The starting design, a three-helix minibinder of 89 residues, has no settled position on its target, adenylate kinase. All structures and outcomes described here come from structure prediction, and binding has not been measured.

Target sequence: MIIFFGPAGAGKSVQGQILAARHGWRWLSAGQLLRDTHDGELIHRMQSGELVPVEIINGLMGEALNKAKDINGVILDGYPRQLEQAKWLIESQSHHGQDVKLVIVLEVPRDEILERLRVRGRVDDTPEAIDKRLSIYRGEIYPILDYLNDNNIPIIHMSGVGTVGQVHDEIEKELVSRGIVEGAK

Starting design: GKKERMKKLKKEKKELEKLAEKILEENPDNYYLVEMAMEGLDIVEYILSVMEEFDEDEISEVMKKILEIFEKEFLKILERLKEIEKARQ

Computed backbone of the complex, before any changes:
Amino acid sequence: MIIFFGPAGAGKSVQGQILAARHGWRWLSAGQLLRDTHDGELIHRMQSGELVPVEIINGLMGEALNKAKDINGVILDGYPRQLEQAKWLIESQSHHGQDVKLVIVLEVPRDEILERLRVRGRVDDTPEAIDKRLSIYRGEIYPILDYLNDNNIPIIHMSGVGTVGQVHDEIEKELVSRGIVEGAK
Amino acid sequence: GKKERMKKLKKEKKELEKLAEKILEENPDNYYLVEMAMEGLDIVEYILSVMEEFDEDEISEVMKKILEIFEKEFLKILERLKEIEKARQ
Repeated sequence: MIIFFGPAGAGKSVQGQILAARHGWRWLSAGQLLRDTHDGELIHRMQSGELVPVEIINGLMGEALNKAKDINGVILDGYPRQLEQAKWLIESQSHHGQDVKLVIVLEVPRDEILERLRVRGRVDDTPEAIDKRLSIYRGEIYPILDYLNDNNIPIIHMSGVGTVGQVHDEIEKELVSRGIVEGAK
Repeated sequence: GKKERMKKLKKEKKELEKLAEKILEENPDNYYLVEMAMEGLDIVEYILSVMEEFDEDEISEVMKKILEIFEKEFLKILERLKEIEKARQ
């Protein structure tokens, strides 16, 4: 199982999904699980704008990981985002048969994030609002990275700057060098 | 054809941008709503970038299948966020 981290605008989801499609892996995101739910209580919470409890997210993720038990690999995207989720994931990984092999943190400079979000036509997006979201992201992720590092999970920082293909090729090369996938061509 | 499909996707991208803007304004701390909106924008921007740069015969069959999966995922995101926004009205 590979965990992807990256702030909004880093291209994390596109990169994770390309890898999953290329290698026949399962791409799992907390957003996808929430988007695809038929749980009426959960739908009501989302419609009201309420935060989804950790227990519900962990439950959805556990079901998805159990269904992926016989698939060669899983990419986690947007999960874990809280230390409690990271602890649950590591403590339960033997139950799902999917060990965390690698964490990839996509790095994109602040000015590149601002440019990508500005091009999307966001009229009320200020540098201050983006900086706040980046700060929230870092505050959530750093304790998780510390926890994963303490559990001897390899953590690599990859540049998200470049074309989608260039970034993909660098990630694929890293996976080959680690023996996670076989070299193609 | 392709030009009509791109025009529809660009219109749907604009719809998602408006929804994302409201989420960031009204629910900036709701990580899962924010991530859902950003995933949708990342996906549709990638689809459009490939369609703008390459003709159909320049895209492999594997890449065509990936783009079809991405379009389905994008539309699911857009539909769910529209449902959430309507419920808030």

The first variant changes Val62 to Glu in the binder's third helix. With the starting pose uncertain, the valine has no contacts to assign. Predicted affinity rises, and this variant becomes the parent, the design on which further substitutions are made. Glu62 forms a salt bridge with the target's Arg22, a charge pair that may help fix the binder in one orientation.

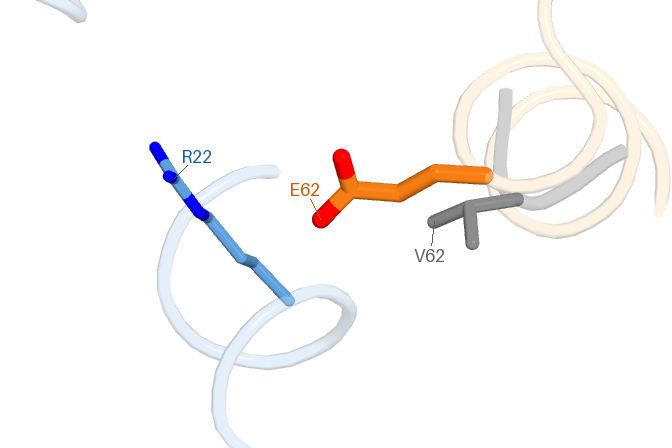
Binder Val62 to Glu beside target Arg22, with the old side chain in gray, the new one in orange and the target in blue. The close-ups each come from a single predicted structure, whose polar contacts are dashed; the text goes by what most predictions agree on, which may be fewer bonds.

In the second helix, binder Leu33, which only grazes the target's Met46, is changed to Thr. The variant ranks far worse and is dropped. It has no dependable pose, a bigger loss than so slight a contact explains. Threonine is smaller, more polar and less suited to helices than leucine, so the damage may lie in the binder's own fold.

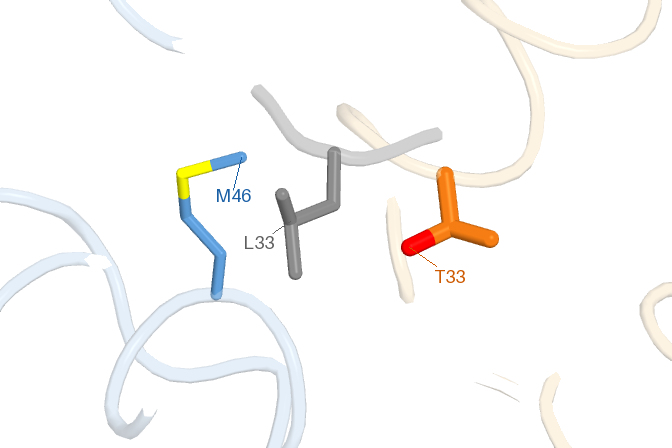
Binder Leu33 to Thr, with target Met46.

The next variant combines Glu21 to Tyr in the first helix with Lys76 to Tyr in the third. In the parent, these residues lie against the target's Val123 and Arg35, respectively. Computed binding goes down, and neither substitution is kept. The binder can no longer be placed reliably. Rigid rings may fit poorly where flexible, charged side chains lay, but either change could be responsible.

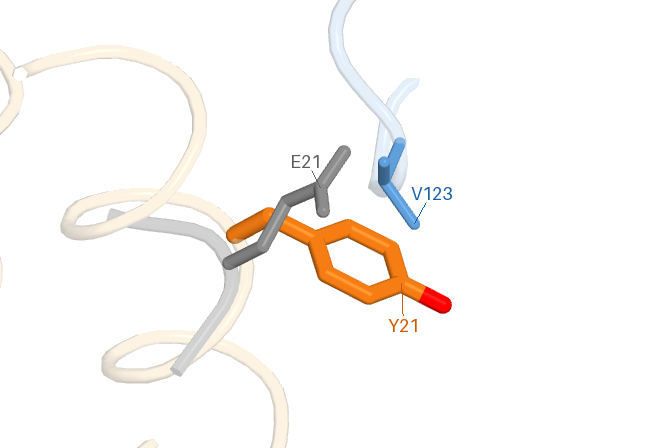
Binder Glu21 to Tyr near target Val123, with the variant overlaid on the parent's pose.

Glu45 to Phe, in the second helix, is paired with Arg88 to Asp, near the end of the third. Binder Glu45 rests on the target's Arg120 and forms a salt bridge with it, while binder Arg88 touches target Gln47. The pair scores far below the parent and is discarded. No clear pose remains. Loss of the salt bridge is a plausible cause, although this variant cannot separate the two substitutions.

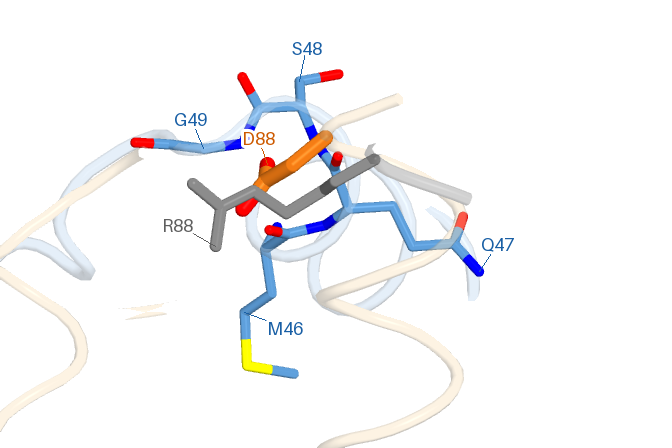
Binder Arg88 to Asp near target Met46, Gln47, Ser48 and Gly49, with the variant superimposed on the parent's pose.

Met38 to Arg alters a second-helix residue that leans against the target's Arg122. Predicted affinity falls steeply, so the methionine stays. The binder's placement becomes uncertain, probably because the substitution brings a positive charge to a part of the target already rich in arginine.

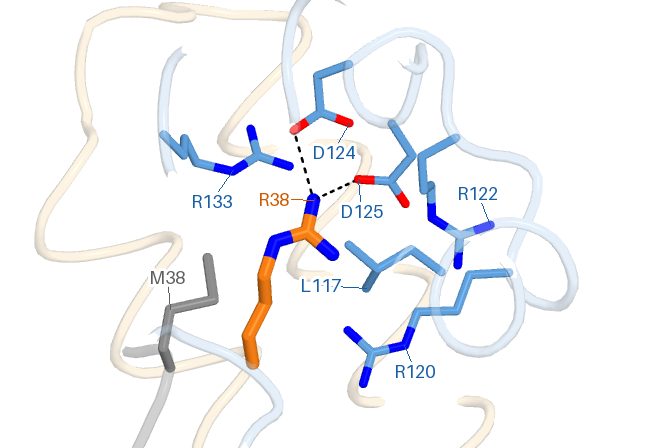
Binder Met38 to Arg among target Leu117, Arg120, Arg122, Asp124, Asp125 and Arg133.

Binder Glu45, the salt-bridge partner of target Arg120, is now changed to Tyr on its own. The modelled interface deteriorates badly, and the parent stands. As with phenylalanine here, there is no trustworthy pose. An aromatic replacement at this position is thus enough to do the harm, which suggests that Arg120 needs an acidic partner.

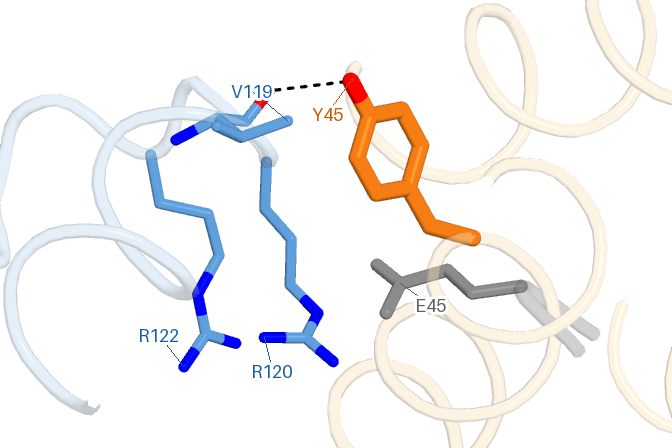
Binder Glu45 to Tyr, with target Val119, Arg120 and Arg122.

Glu35 to Asn shortens and neutralizes a second-helix residue that sits near another negative charge, the target's Asp77. This variant ranks worse and is set aside. Asn35 only brushes target Lys12 and Gly31. Binder Tyr31, Met38 and Phe70 pick up contacts with target Gly78, Ala8 and Val14, while binder Ile43 leaves target Gln17. In a site with so many basic residues, the acid may be worth more than the repulsion from Asp77 costs.

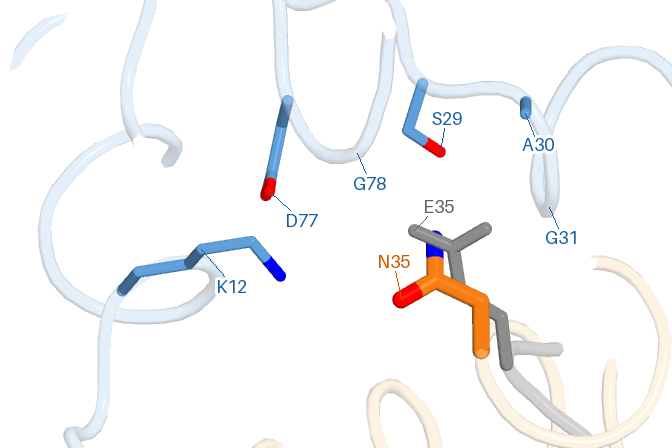
Binder Glu35 to Asn amid target Lys12, Ser29, Ala30, Gly31, Asp77 and Gly78.

Asn27 to Leu and Glu39 to Asp are made together. Binder Asn27, in the loop after the first helix, is in faint contact with target Gly49. Binder Glu39, in the second helix, lies against target Trp27, hydrogen-bonds to Ser29 and sits close to Asp77. Computed binding goes up sharply, and both substitutions pass into the new parent.

Leu27 now settles against Gly49, and Asp39 touches and hydrogen-bonds to target Ser13, though it remains near Asp77. Binder Asn30 gains a hydrogen bond to the Gly49 backbone, and binder Tyr32 and Phe70 reach target Leu51 and Val14. Meanwhile binder Glu35 is no longer beside Asp77, and binder Asp42 and Ile43 give up their contacts with target Ser13 and Gln17. A snugger loop and a shorter acid may together let the binder reseat, but neither can be credited separately.

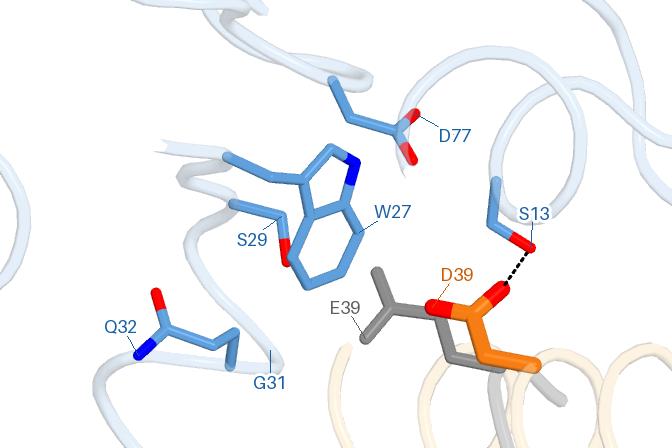
Binder Glu39 to Asp, with target Ser13, Trp27, Ser29, Gly31, Gln32 and Asp77.

In the third helix, Phe70 to Met replaces a ring that covers the target's Val14, Gln17 and Ile18. Predicted affinity is essentially unchanged, and the parent keeps its phenylalanine. Methionine touches the same residues, while binder Leu24, Met36 and Leu41 add contacts with target Asp124, Gly31 and Arg122. This patch apparently does not require an aromatic side chain.

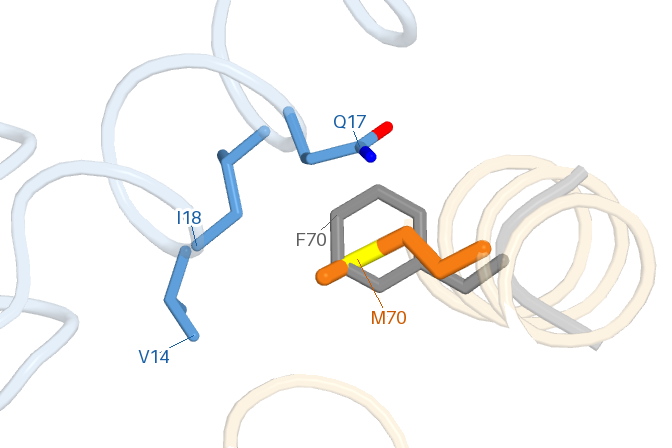
Binder Phe70 to Met against target Val14, Gln17 and Ile18.

Further along that helix, binder Arg80 is changed to Gln. The arginine hydrogen-bonds to the target backbone at Leu34, Arg35 and Thr37, and lies along target Arg35 and Ile43. The variant scores far below the parent and goes no further. Gln80 retains only the packing against Arg35. Binder Tyr32 and Lys76 also part from target Leu51 and Arg35, although binder Ile66 gains target Ala21. Glutamine probably gives up the hydrogen bonds without offering enough bulk or nonpolar surface in return.

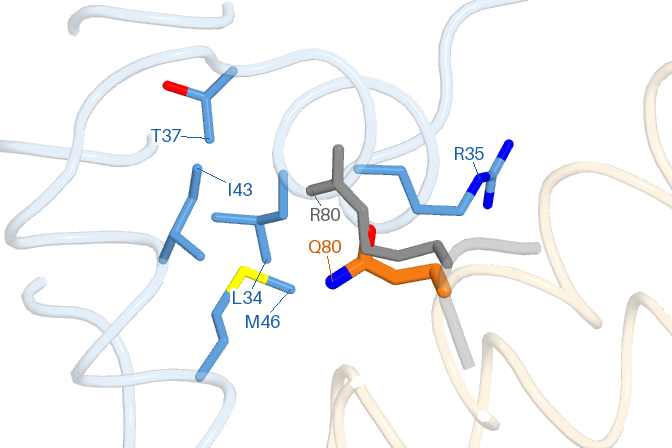
Binder Arg80 to Gln, with target Leu34, Arg35, Thr37, Ile43 and Met46.

Met38 to Asp revisits a binder position that, in the current parent, only skims the target's Arg120. The modelled interface improves, and the substitution is carried forward. Asp38 forms salt bridges with target Arg120 and Arg122, and binder Leu24 comes to rest on target Asp124. Set beside the result for arginine at this position, the gain points to charge complementarity as the likely reason.

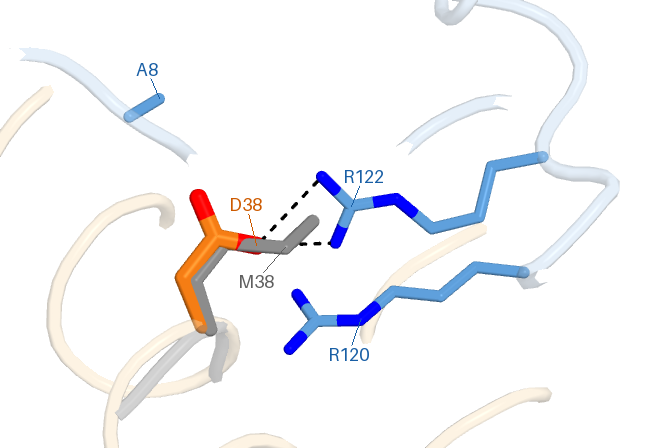
Binder Met38 to Asp beside target Ala8, Arg120 and Arg122.

Asp38 to Glu then adds one carbon to the acid that bridges target Arg120 and Arg122. Computed binding holds about level, so aspartate remains. Glutamate keeps the salt bridge to Arg122 and exchanges Arg120 for the target's Arg133. With several arginines in reach, charge seems to matter more here than length.

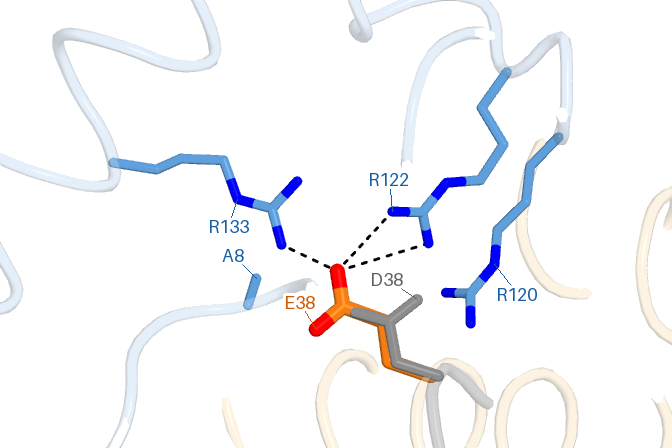
Binder Asp38 to Glu, with target Ala8, Arg120, Arg122 and Arg133.

Binder Arg80 is next changed to Phe. In this parent, the arginine still bonds to the backbone of target Leu34, Arg35 and Thr37, and it presses against Arg35, Ile43 and Met46. The variant ranks about the same and is not adopted. Phe80 makes no hydrogen bonds but lies against target Arg35 and Met46. Binder Tyr32 gains a hydrogen bond to target Gln85, and binder Glu73 meets target Trp27. Binder Leu24 and Met36 lose touch with target Asp124 and Leu34, and binder Lys76 is no longer near the like charge of Arg35. A broad nonpolar ring, perhaps helped by these shifts, appears to make up for the lost bonds as glutamine cannot.

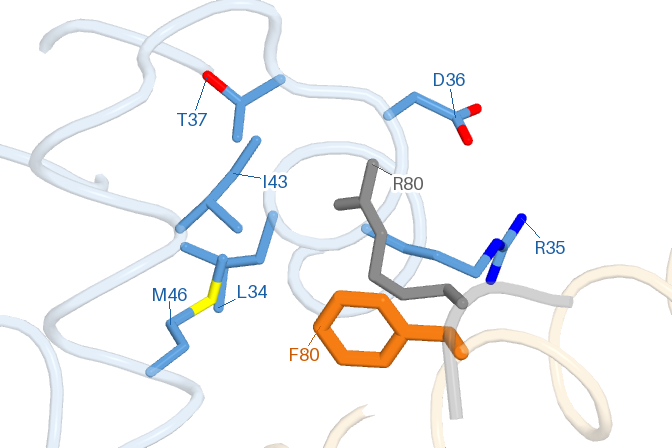
Binder Arg80 to Phe, with target Leu34, Arg35, Asp36, Thr37, Ile43 and Met46.

Met36 to Trp enlarges a second-helix residue that sits against the target's Gly31, Leu34 and Arg35. Predicted affinity falls, and methionine is retained. Tryptophan keeps those contacts and extends to target Met46, but binder Arg80 loses its hydrogen bond to Leu34 and its contact with target Ile43. Binder Lys76 also ends up clear of Arg35. The bulky ring may prop this part of the interface apart.

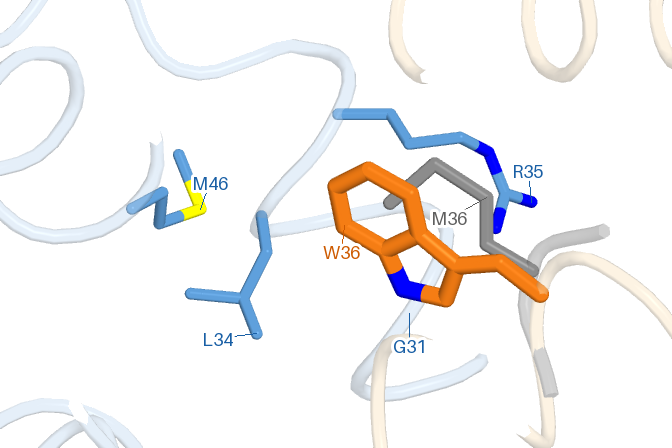
Binder Met36 to Trp against target Gly31, Leu34, Arg35 and Met46.

Another variant joins Glu35 to Asp in the second helix with Phe70 to Thr, Arg80 to Phe and Ile84 to Val in the third. In the parent, Glu35 forms a salt bridge with target Arg81, and Phe70 covers target Val14, Gln17 and Ile18. Arg80 has its backbone hydrogen bonds and its packing on target Arg35, Ile43 and Met46, while Ile84 touches target Met46 and Gln47. The combination scores above the parent and replaces it.

Asp35 keeps the bridge to Arg81, and Thr70 touches only Gln17. Phe80 spreads over target Arg35, Met46 and Gln47, and Val84 retains Gln47. Binder Leu24 shifts from target Asp124 to Arg133, and binder Tyr32 from target Ile57 to Val52. Binder Tyr31 gains target Gln82, while binder Met36 loses target Leu34. Since Phe80 alone makes little difference, the gain presumably involves the smaller side chains, which may allow a closer fit, but the contacts do not single one out.

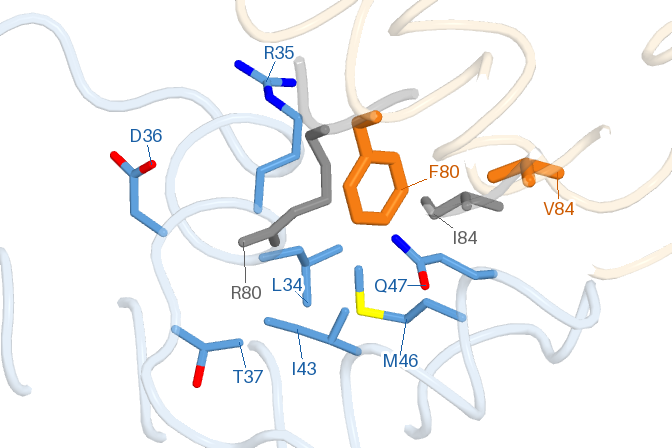
Binder Arg80 to Phe and Ile84 to Val, with target Leu34, Arg35, Thr37, Ile43, Met46 and Gln47.

This variant is the best of the series, ranking far better than the starting design, with a confidently predicted interface. It differs from the start in having Leu27, Asp35, Asp38, Asp39, Glu62, Thr70, Phe80 and Val84.

Final design: GKKERMKKLKKEKKELEKLAEKILEELPDNYYLVDMADDGLDIVEYILSVMEEFDEDEISEEMKKILEITEKEFLKILEFLKEVEKARQ

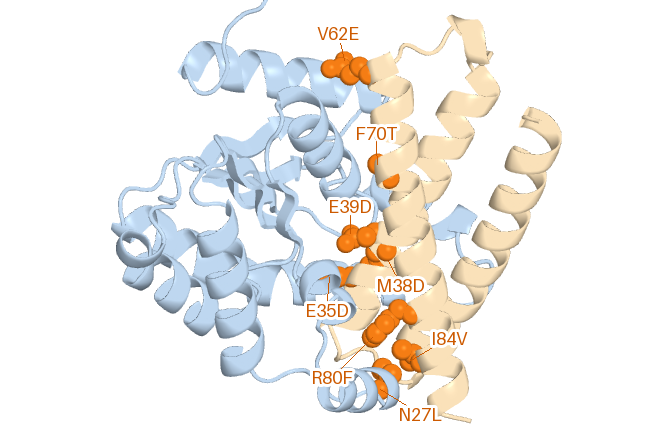
The whole final complex, with the target in pale blue, the binder in pale orange and the side chains that differ from the start as orange spheres.

Against this target, the predictions favor an acidic face along the binder's second helix. In the final model, binder Asp35 pairs with target Arg81, Asp38 with Arg133, Asp39 with Lys12, and both Asp42 and Glu45 with Arg120. Single substitutions support the acids at positions 35, 38 and 45, and either Asp or Glu serves at 38. Glutamate is also favored over valine at binder position 62, although its early salt bridge is not among the final contacts.

Around those charges, the predictions favor close packing on the target stretch from Met46 to Val52. Binder Leu27, Asn30, Tyr31 and Tyr32 hold its loop, though none is tested alone, while Phe80, Val84 and their neighbors gather around target Gln47. Binder position 80 does best with a large side chain, Arg or Phe, whereas position 70 is more tolerant. The binder changes to avoid are a positive charge at 38, an aromatic ring at 45, a neutral amide at 35 or 80, the bulk of tryptophan at 36, and threonine in place of the leucine at 33.